Designing a minibinder against a Lactobacillaceae hydrocarbon binding protein

This site on a hydrocarbon binding protein from Lactobacillaceae asks a binder to cover greasy surface while satisfying the polar groups beside it. Aromatic rings from the target's strands and helices lie among aspartate, asparagine and histidine side chains, and a nearby loop offers backbone groups and negative charge. All structures and binding outcomes described here come from computation, and none has been measured.

Target sequence: MKKNFYNQVLSHSTGTTLGSELLRDVLIPSLVGNNEDIMYWAGKLLARKLLLATDNDLRLFFEYAGWGTLTHIKSKKEEHTFELSGEPVKVRFDATEKPDFQLEAGFIAETFQLHNNLTTEAKVEKIDSKKPLVTLTITIDSHAPVQTEASSIEPFSMIEFDKVQSTQTTDE

Starting binder, with 69 residues forming two helices joined by a loop: NKELEKRLKELKKEYEKTVKELVEVSVKNGGPAMDEDKWSKEDLEKNRSLRARKYALRREIAEVKELLQ

A model of the two together, with the target as the first chain:
């Protein structure tokens, strides 16, 4: 947390930004310390509980969750490069000295693993605090199939939800 | 219940078949479905259909397990 935390967070009028930032970058790090493995595993836990219907729901989930803009950059064999950017990422760099992105990485990895039934891991490859930009490498191992336990958790379609919200908007 | 256990076995077999087909489509295309410029429309539709089937089977299995306790 930076000395100007309040000024940085409050200057971004994006609804409940203070509430989310104090949990994400102040309270949770205070409880678990600088344990990146715990945060990565927590992201995987969230993905299991908040089951998304398709891989394409990830981008919208990031927008609605206030995690930033998630962009697929390239795929090369089993490696898939993503970038995380936007105002939510800027707020975290402005308000926090060393913001962690392992929660996001774990959420992405487990989401793909649940959807594709292939062992999947994510790595925060690069953090550029000036752009700002976070680069993530997702590895989906085509030779390591995974079977998951049955669950009654219904997958949620962010795409269908966003579609309904868009049709309720009046342009005229 | 013998009928519920028979249904559970059949559902699990169908689930495993569906997962195998989904893995094959994913491996063929080398990436997540978010990269649509690498996937044919046919494979994108097949992937969506297989996922829908997978989740329906997952739900049915969980319901049968609940009845069996």
């Amino acid at each position: 947390m930076k000395k100007n935390f309040y000024n940085q967070v409050l200057s971004h009028s994006t609804g409940t930004t203070l509430g989310s930032e104090l949990l994400r970058d102040v309270l949770i790090p205070s409880l678990v310390g600088n344990n990146e493995d715990i945060m990565y595993w927590a992201g995987k836990l969230l993905a299991r509980k908040l089951l998304l219907a398709t891989d394409n729901d990830l981008r919208l989930f990031f927008e609605y969750a206030g995690w930033g803009t998630l962009t697929h950059i390239k795929s090369k064999k089993e490696e898939h490069t993503f970038e995380l950017s936007g105002e939510p990422v800027k707020v975290r760099f402005d308000a926090t000295e060393k913001p962690d992105f392992q929660l996001e990485a774990g959420f992405i990895a487990e989401t793909f693993q649940l959807h594709n039934n292939l062992t999947t891991e994510a790595k925060v490859e690069k953090i550029d605090s000036k752009k700002p930009l976070v680069t993530l490498t997702i590895t989906i191992d085509s030779h390591a199939p995974v079977q998951t336990e049955a669950s009654s958790i219904e997958p949620f379609s962010m795409i269908e939800f966003d579609k309904v919200q868009s049709t309720q908007t009046t342009d005229e | 219940n013998k009928e519920l256990e028979k249904r559970l076995k059949e559902l699990k077999k169908e689930y495993e078949k569906t997962v195998k087909e989904l893995v094959e489509v994913s491996v063929k295309n080398g990436g997540p479905a978010m990269d649509e410029d690498k996937w044919s429309k046919e494979d994108l539709e097949k992937n969506r259909s297989l996922r829908a089937r997978k989740y329906a089977l997952r739900r049915e299995i969980a319901e049968v397990k609940e009845l069996l306790q």

The binder's first helix lies along target Asn116, Asn117 and Leu118. Its loop meets target Asp55 and Asn56 and an aromatic patch of His72, His80, Phe82 and Phe112. Its second helix runs past target Leu114 and His115 to the loop spanning Ala150 to Pro155. All changes are in the binder, and each mutant is built on and compared with the best design so far, called the reference.

The binder with V23F and Y55N is predicted to underperform the reference. In the reference, Val23 on the first helix rests against target Asn117 and Leu118, and Tyr55 on the second lies against target Leu51 and Pro155. The mutant cannot be placed reliably, so its contacts are unknown. Phenylalanine may crowd the first site, or asparagine may be too small and polar for the second.

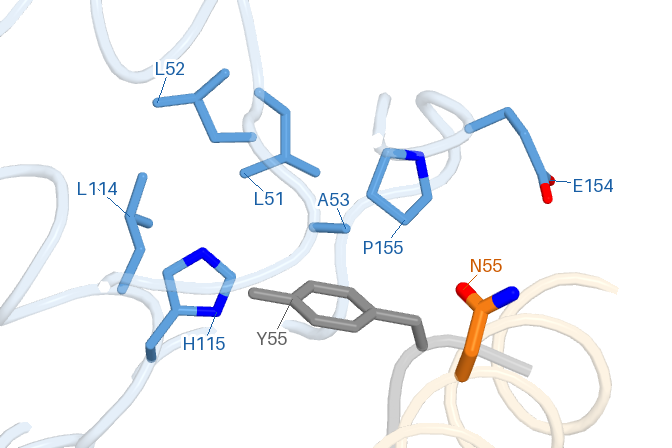
Y55N near target Leu51, His115 and Pro155, with the old side chain in gray, the new one in orange and target residues in blue. Here and below, any dashes link polar atoms that lie close in one sampled model; the description keeps to bonds found in a majority of the models.

Once M34F is made, the binder is expected to grip the target more tightly than the reference does. Met34, in the binder's loop, touches target Asp55, Asn56, Phe82 and Phe112, and its backbone hydrogen-bonds to Asn56. Phenylalanine gives up the Asp55 and Asn56 contacts and sits among His72, Phe82 and Phe112. A ring plausibly fits these aromatic neighbors well in this version of the loop. M34F enters the reference.

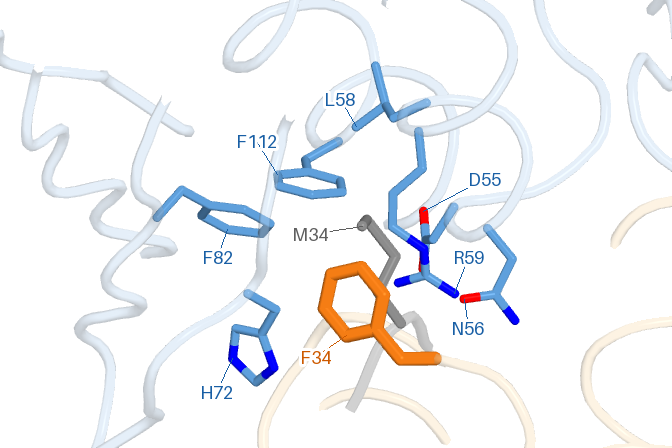
M34F among target Asn56, His72, Phe82 and Phe112.

For L22N, V27W and R59E together, the prediction is a probable impairment, with the binder in a different pose. On the first helix, Asn22 loses leucine's slight contact with target His115 and Asn117, while Trp27 leaves valine's place by Ser142 for His80, Phe82, Phe112, Ile138 and Ile140. On the second, Arg59 had a salt bridge to target Glu154, whereas Glu59 has no stable partner. Charge reversal and repositioning may both cost more than the tryptophan's new packing repays.

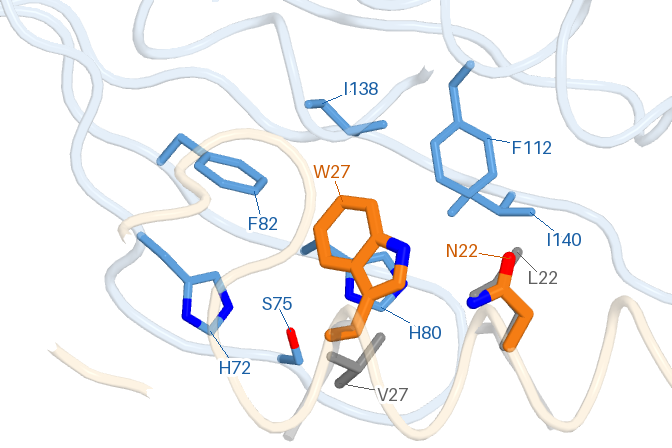
V27W and L22N, with the old binder laid onto the new pose and target His80, Phe82, Phe112 and Ile140 drawn.

The binder with F34H, K54Q and R58I falls far short of the reference in predicted binding. No dependable pose emerges. In the reference, Phe34 occupies the aromatic patch. On the second helix, Lys54 hydrogen-bonds to target Asn117 and the backbone of Leu114 and His115, while Arg58 touches Ala150 and bonds to Ser151. Glutamine lacks lysine's charge and reach, isoleucine cannot donate a side-chain hydrogen bond, and histidine makes the ring polar, so any of them could contribute.

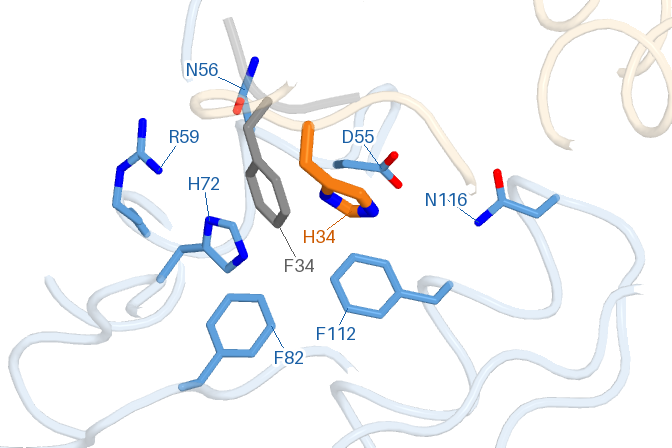
F34H, with the mutant laid onto the earlier design's pose near target His72, Phe82 and Phe112.

With Y15L, V27L, F34H and R58T, the modelled grip is looser than the reference's. Leu15, on the first helix, cannot reproduce tyrosine's hydrogen bond to target Thr148, and Leu27 adds bulk beside Ser142. Histidine again replaces the ring at the aromatic patch, and threonine is probably too short to reach Ala150 and Ser151 as arginine does. The pose is too uncertain to tell which matters.

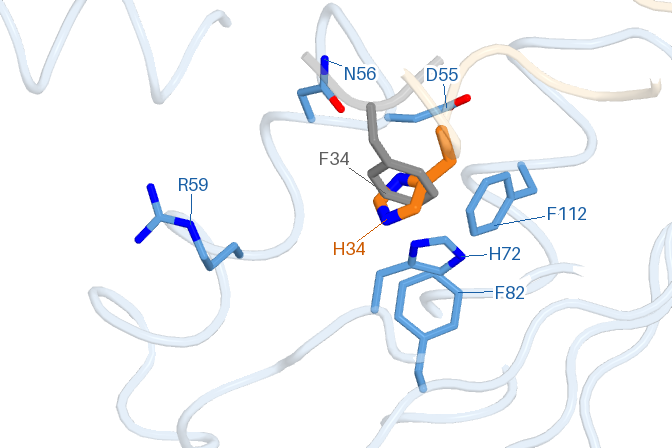
F34H beside target Asn56, His72, Phe82 and Phe112.

A33S, N47Q and Y55F amount to a probable improvement in computed binding. In the binder's loop, Ser33 keeps alanine's backbone hydrogen bond to target Asp55 and adds one to Asn56. On the second helix, Gln47 just reaches target Asp55 and Asn116, where asparagine had no lasting contact. Phe55 retains target Leu51 and Pro155 and adds His115, suggesting that this largely nonpolar spot does not need tyrosine's hydroxyl. Elsewhere, binder Val27 gains target Leu118 and binder Arg59 gains Ser152, while binder Arg51 loses its hydrogen bond to His115. The credit cannot be divided, and all three changes are kept.

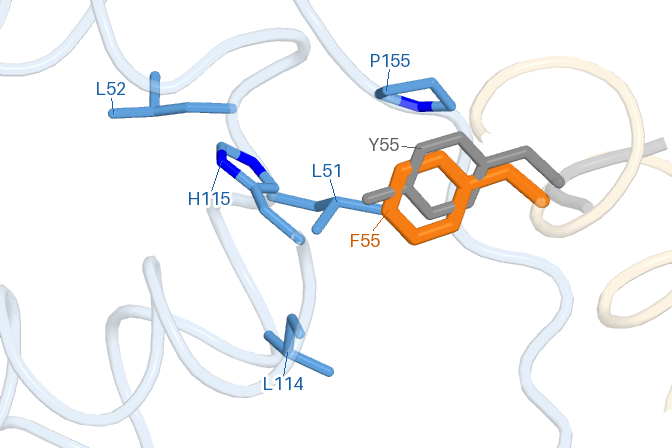
Y55F beside target Leu51, His115 and Pro155.

The binder with E16D, V19K, F34V and R58Q is predicted to underperform the reference by a wide margin. Its placement is unresolved. On the reference's first helix, Glu16 only grazes target Gln147, but Val19 sits against Asn117, where lysine would add length and charge. Valine at 34 probably underfills the aromatic patch, and glutamine may not reproduce Arg58's packing on target Glu149 and Ala150 or its bond to the Glu149 backbone.

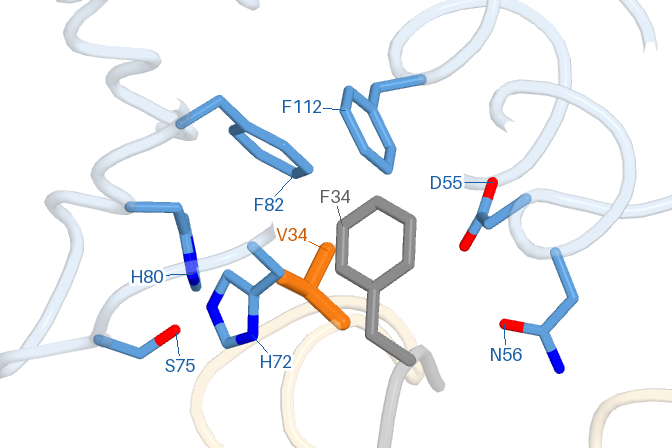
F34V near target Asp55, His72, Phe82 and Phe112.

Once S26N, V27A and F34M are made, the binder is expected to hold the target more loosely than the reference does. On the first helix, Asn26 preserves serine's hydrogen bond to target Asn116 and adds one to its backbone, but Ala27 loses Leu118 and only brushes Ser142. Met34 touches target Asn56, His72 and Phe82, giving up Asp55 and Phe112, and binder Ser33 loses its backbone bond to Asn56. Thinner packing may outweigh the added hydrogen bond in this combination.

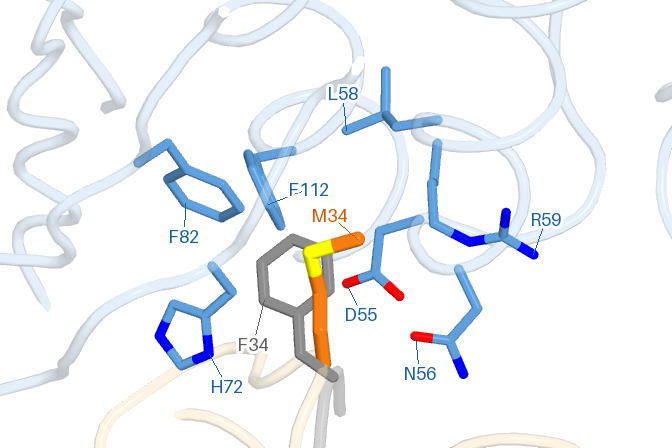
F34M among target Asn56, His72, Phe82 and Phe112.

R51Y alone is a probable large impairment in the prediction. Arginine and tyrosine at this second-helix position both lie against target His115, so the local contact does not explain it. The losses appear on the binder's first helix, where Val23 leaves target Asn117, Ser26 loses its bond to Asn116 and Val27 leaves Leu118. A rigid ring may disturb the seating of the binder. Removing a positive charge near target Asp55, this arginine's salt-bridge partner in the starting design, may also matter.

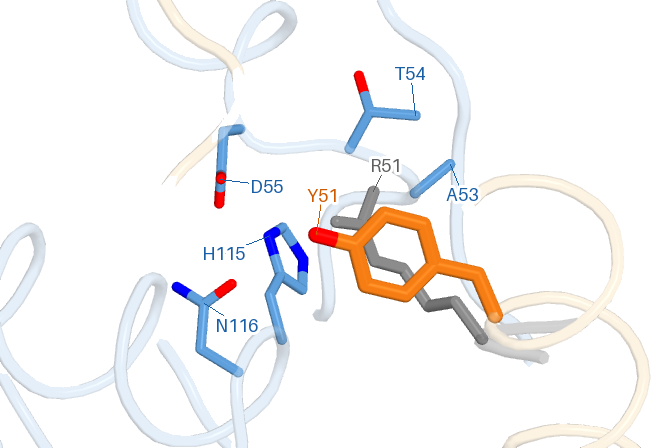
R51Y near target Asp55, His115 and Asn116.

The binder with Y15F, F34H and R58H trails the reference badly in predicted binding. Phe15 lacks the hydroxyl that bonded to target Thr148 and only skims Gln147. His34 keeps target His72 and Phe82 but loses Asp55 and Phe112. His58 trades target Glu149 for packing and a backbone bond at Thr148, while keeping Ala150. Although binder Pro32 gains target Asn116, the first helix loses the same contacts as with R51Y, which suggests that its seating along Asn116 to Leu118 matters.

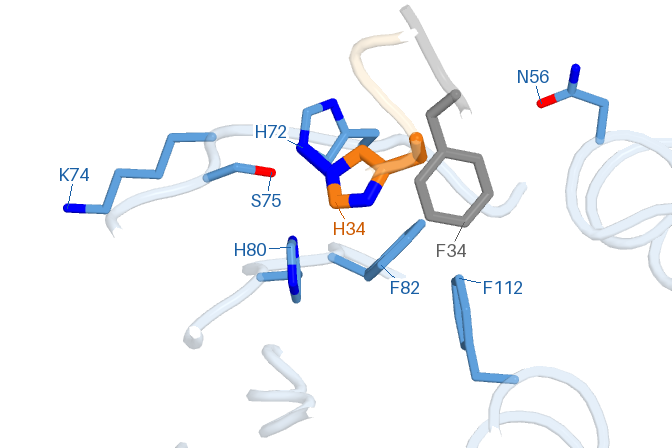
F34H near target His72, His80, Phe82 and Phe112.

With F34Y, the modelled grip is about as tight as the reference's. Tyrosine keeps phenylalanine's contacts with target Asp55, His72, Phe82 and Phe112 and adds target Leu58, while binder Ser33 loses its backbone bond to Asn56. The patch seems to tolerate a hydroxyl without rewarding it, and the reference keeps Phe34.

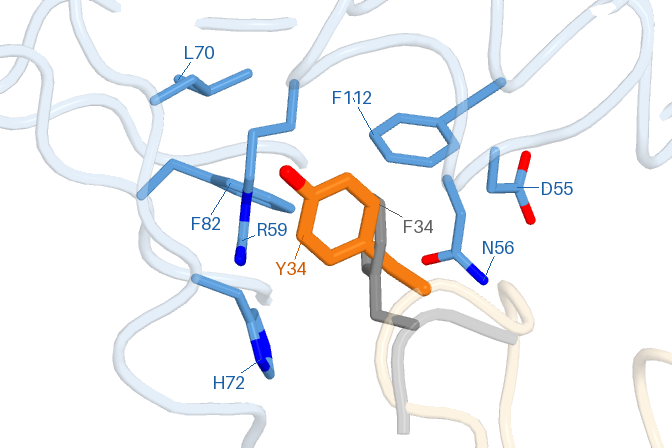
F34Y among target Asp55, His72, Phe82 and Phe112.

E16H, V23N, S26W and Q47W add up to a probable severe impairment in computed binding. The mutant has no trustworthy pose. In the reference, Glu16 lightly touches target Gln147, Val23 covers Asn117 and Leu118, and Ser26 and Gln47 both approach Asn116. Two tryptophans could overcrowd that asparagine, and Trp26 cannot supply serine's hydroxyl. Asn23 also puts a polar amide where a nonpolar side chain met the leucine.

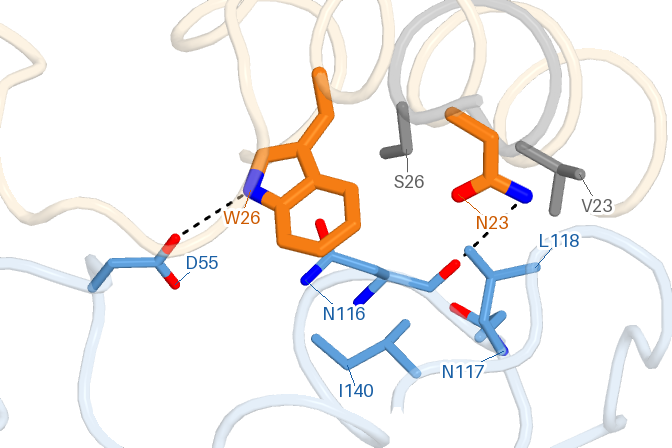
S26W and V23N near target Asn116, Asn117 and Leu118.

The binder with P32N and F34M is predicted to outbind the reference by a wide margin. Pro32, in the loop, lay against target His80 and Ile140. Asn32 keeps His80, reaches Phe112 and hydrogen-bonds to His72. Met34 touches target Asp55, Asn56 and Phe82, giving up His72 and Phe112, the residues Asn32 now meets. Binder Gly31 gains a backbone bond to target Asn116 and binder Asp35 packs against His72, though Ser33 loses its backbone bond to Asn56. Replacing proline may let the loop resettle so that asparagine and methionine share the patch. Methionine fared less well in designs with Pro32, so its value probably depends on its neighbors. Both changes go forward.

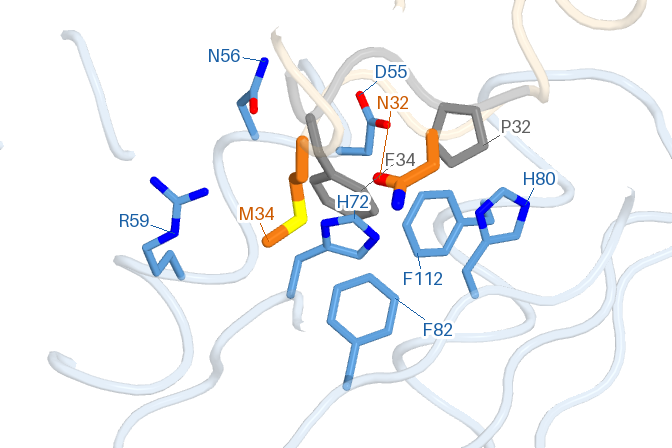
F34M and P32N with target Asp55, Asn56, His72, His80, Phe82 and Phe112.

Once S26Y, V27N, S33K and R58Y are made, the expected grip is far looser than the reference's. Tyr26 packs against target Asn116, Leu118 and Ile140 but lacks serine's hydrogen bond, and Asn27 loses Leu118. Lys33 swaps hydrogen bonds to target Asp55 and Asn56 for an Asp55 salt bridge and contact with Phe112. Tyr58 leaves target Glu149 and bonds to Thr148. Binder Tyr15 gains target Asn117 and Gln147, but Val23 slips from Asn117 to Leu118, and Gly30 and Gly31 lose their backbone bonds to target His80 and Asn116. The new contacts apparently do not make up for the disrupted hydrogen bonding.

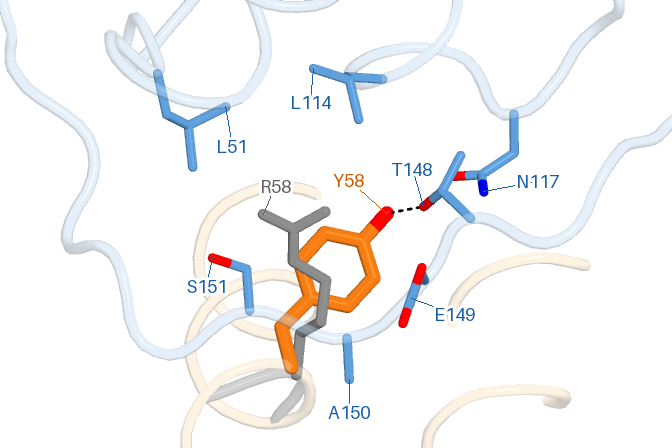
R58Y near target Thr148, Glu149 and Ala150.

For V27A, D37E, K46R and A62R, the prediction is a probable improvement. Ala27 here keeps valine's contacts with target Leu118 and Ser142. Position 37 in the loop and position 46 on the second helix make no persistent target contact before or after. Farther along that helix, Ala62 simply rested on target Ala150 and Ser151, whereas Arg62 hydrogen-bonds to the backbone of Ala150, Ser151 and Ser152 and packs against Ile153. Arginine suits a run of backbone carbonyls and is the likeliest contributor, though it is not tested alone. Binder Val23 gains target Pro145, while binder Tyr15, Asp35 and Arg51 lose contacts with target Thr148, His72 and Thr54, respectively. All four changes are kept.

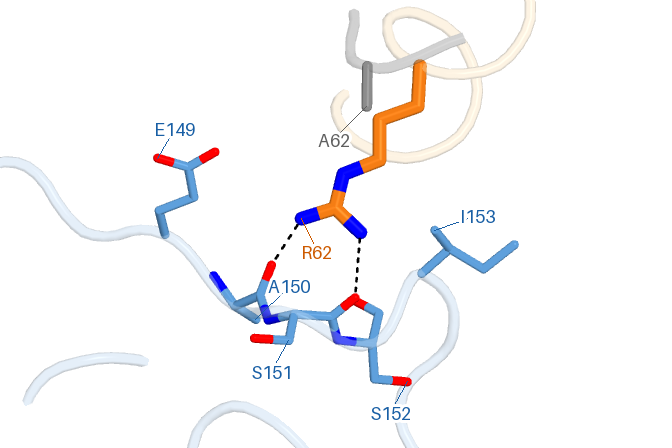
A62R along target Ala150, Ser151, Ser152 and Ile153.

This mutant is the best design overall, with a confidently modelled interface and predicted binding far better than the starting binder's. It carries V27A, P32N, A33S, D37E, K46R, N47Q, Y55F and A62R, with position 34 back at methionine.

Its sequence is: NKELEKRLKELKKEYEKTVKELVEVSAKNGGNSMDEEKWSKEDLERQRSLRARKFALRREIREVKELLQ

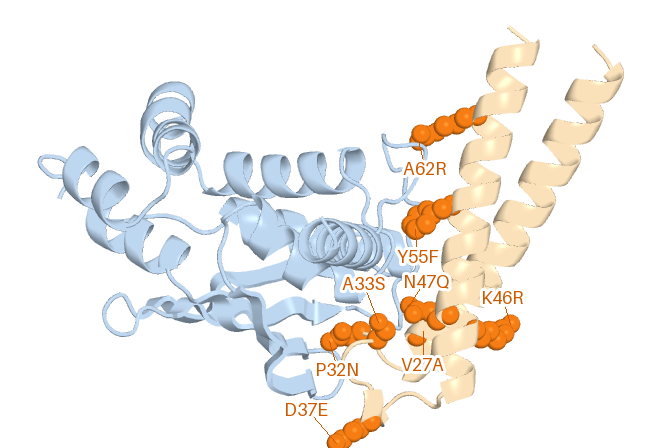
The whole final complex, with the target in pale blue, the binder in pale orange and side chains that differ from the start as orange spheres.

On the binder's first helix, the predictions favor compact side chains along target Asn116 to Leu118: valine at 19 and 23, serine at 26 to bond with Asn116, and alanine or valine at 27. In the loop, they favor Asn32 bonding to target His72 and His80, Ser33 bonding to target Asp55, and the backbones of Gly30 and Gly31 engaging His80 and Asn116. Position 34 calls for a sizable, mostly nonpolar side chain against target Phe82, either phenylalanine or tyrosine alongside Pro32, or methionine alongside Asn32.

On the second helix, they favor Gln47 bonding to target Asn116, Phe55 against target Leu51, His115 and Pro155, and long, positively charged donors elsewhere. Binder Arg51 bonds to the target backbone at Ala53, Lys54 to Asn117 and the Leu114 backbone, and Arg62 to the backbone from Ala150 to Ser152, while Arg58 pairs with target Glu149.

The clearest change to avoid is tyrosine at binder position 51. The predictions also disfavor bulky aromatics at 23, 26 and 27, histidine or valine at 34, glutamate at 59, and replacement of Lys54 or Arg58, although each of these is seen only alongside other changes.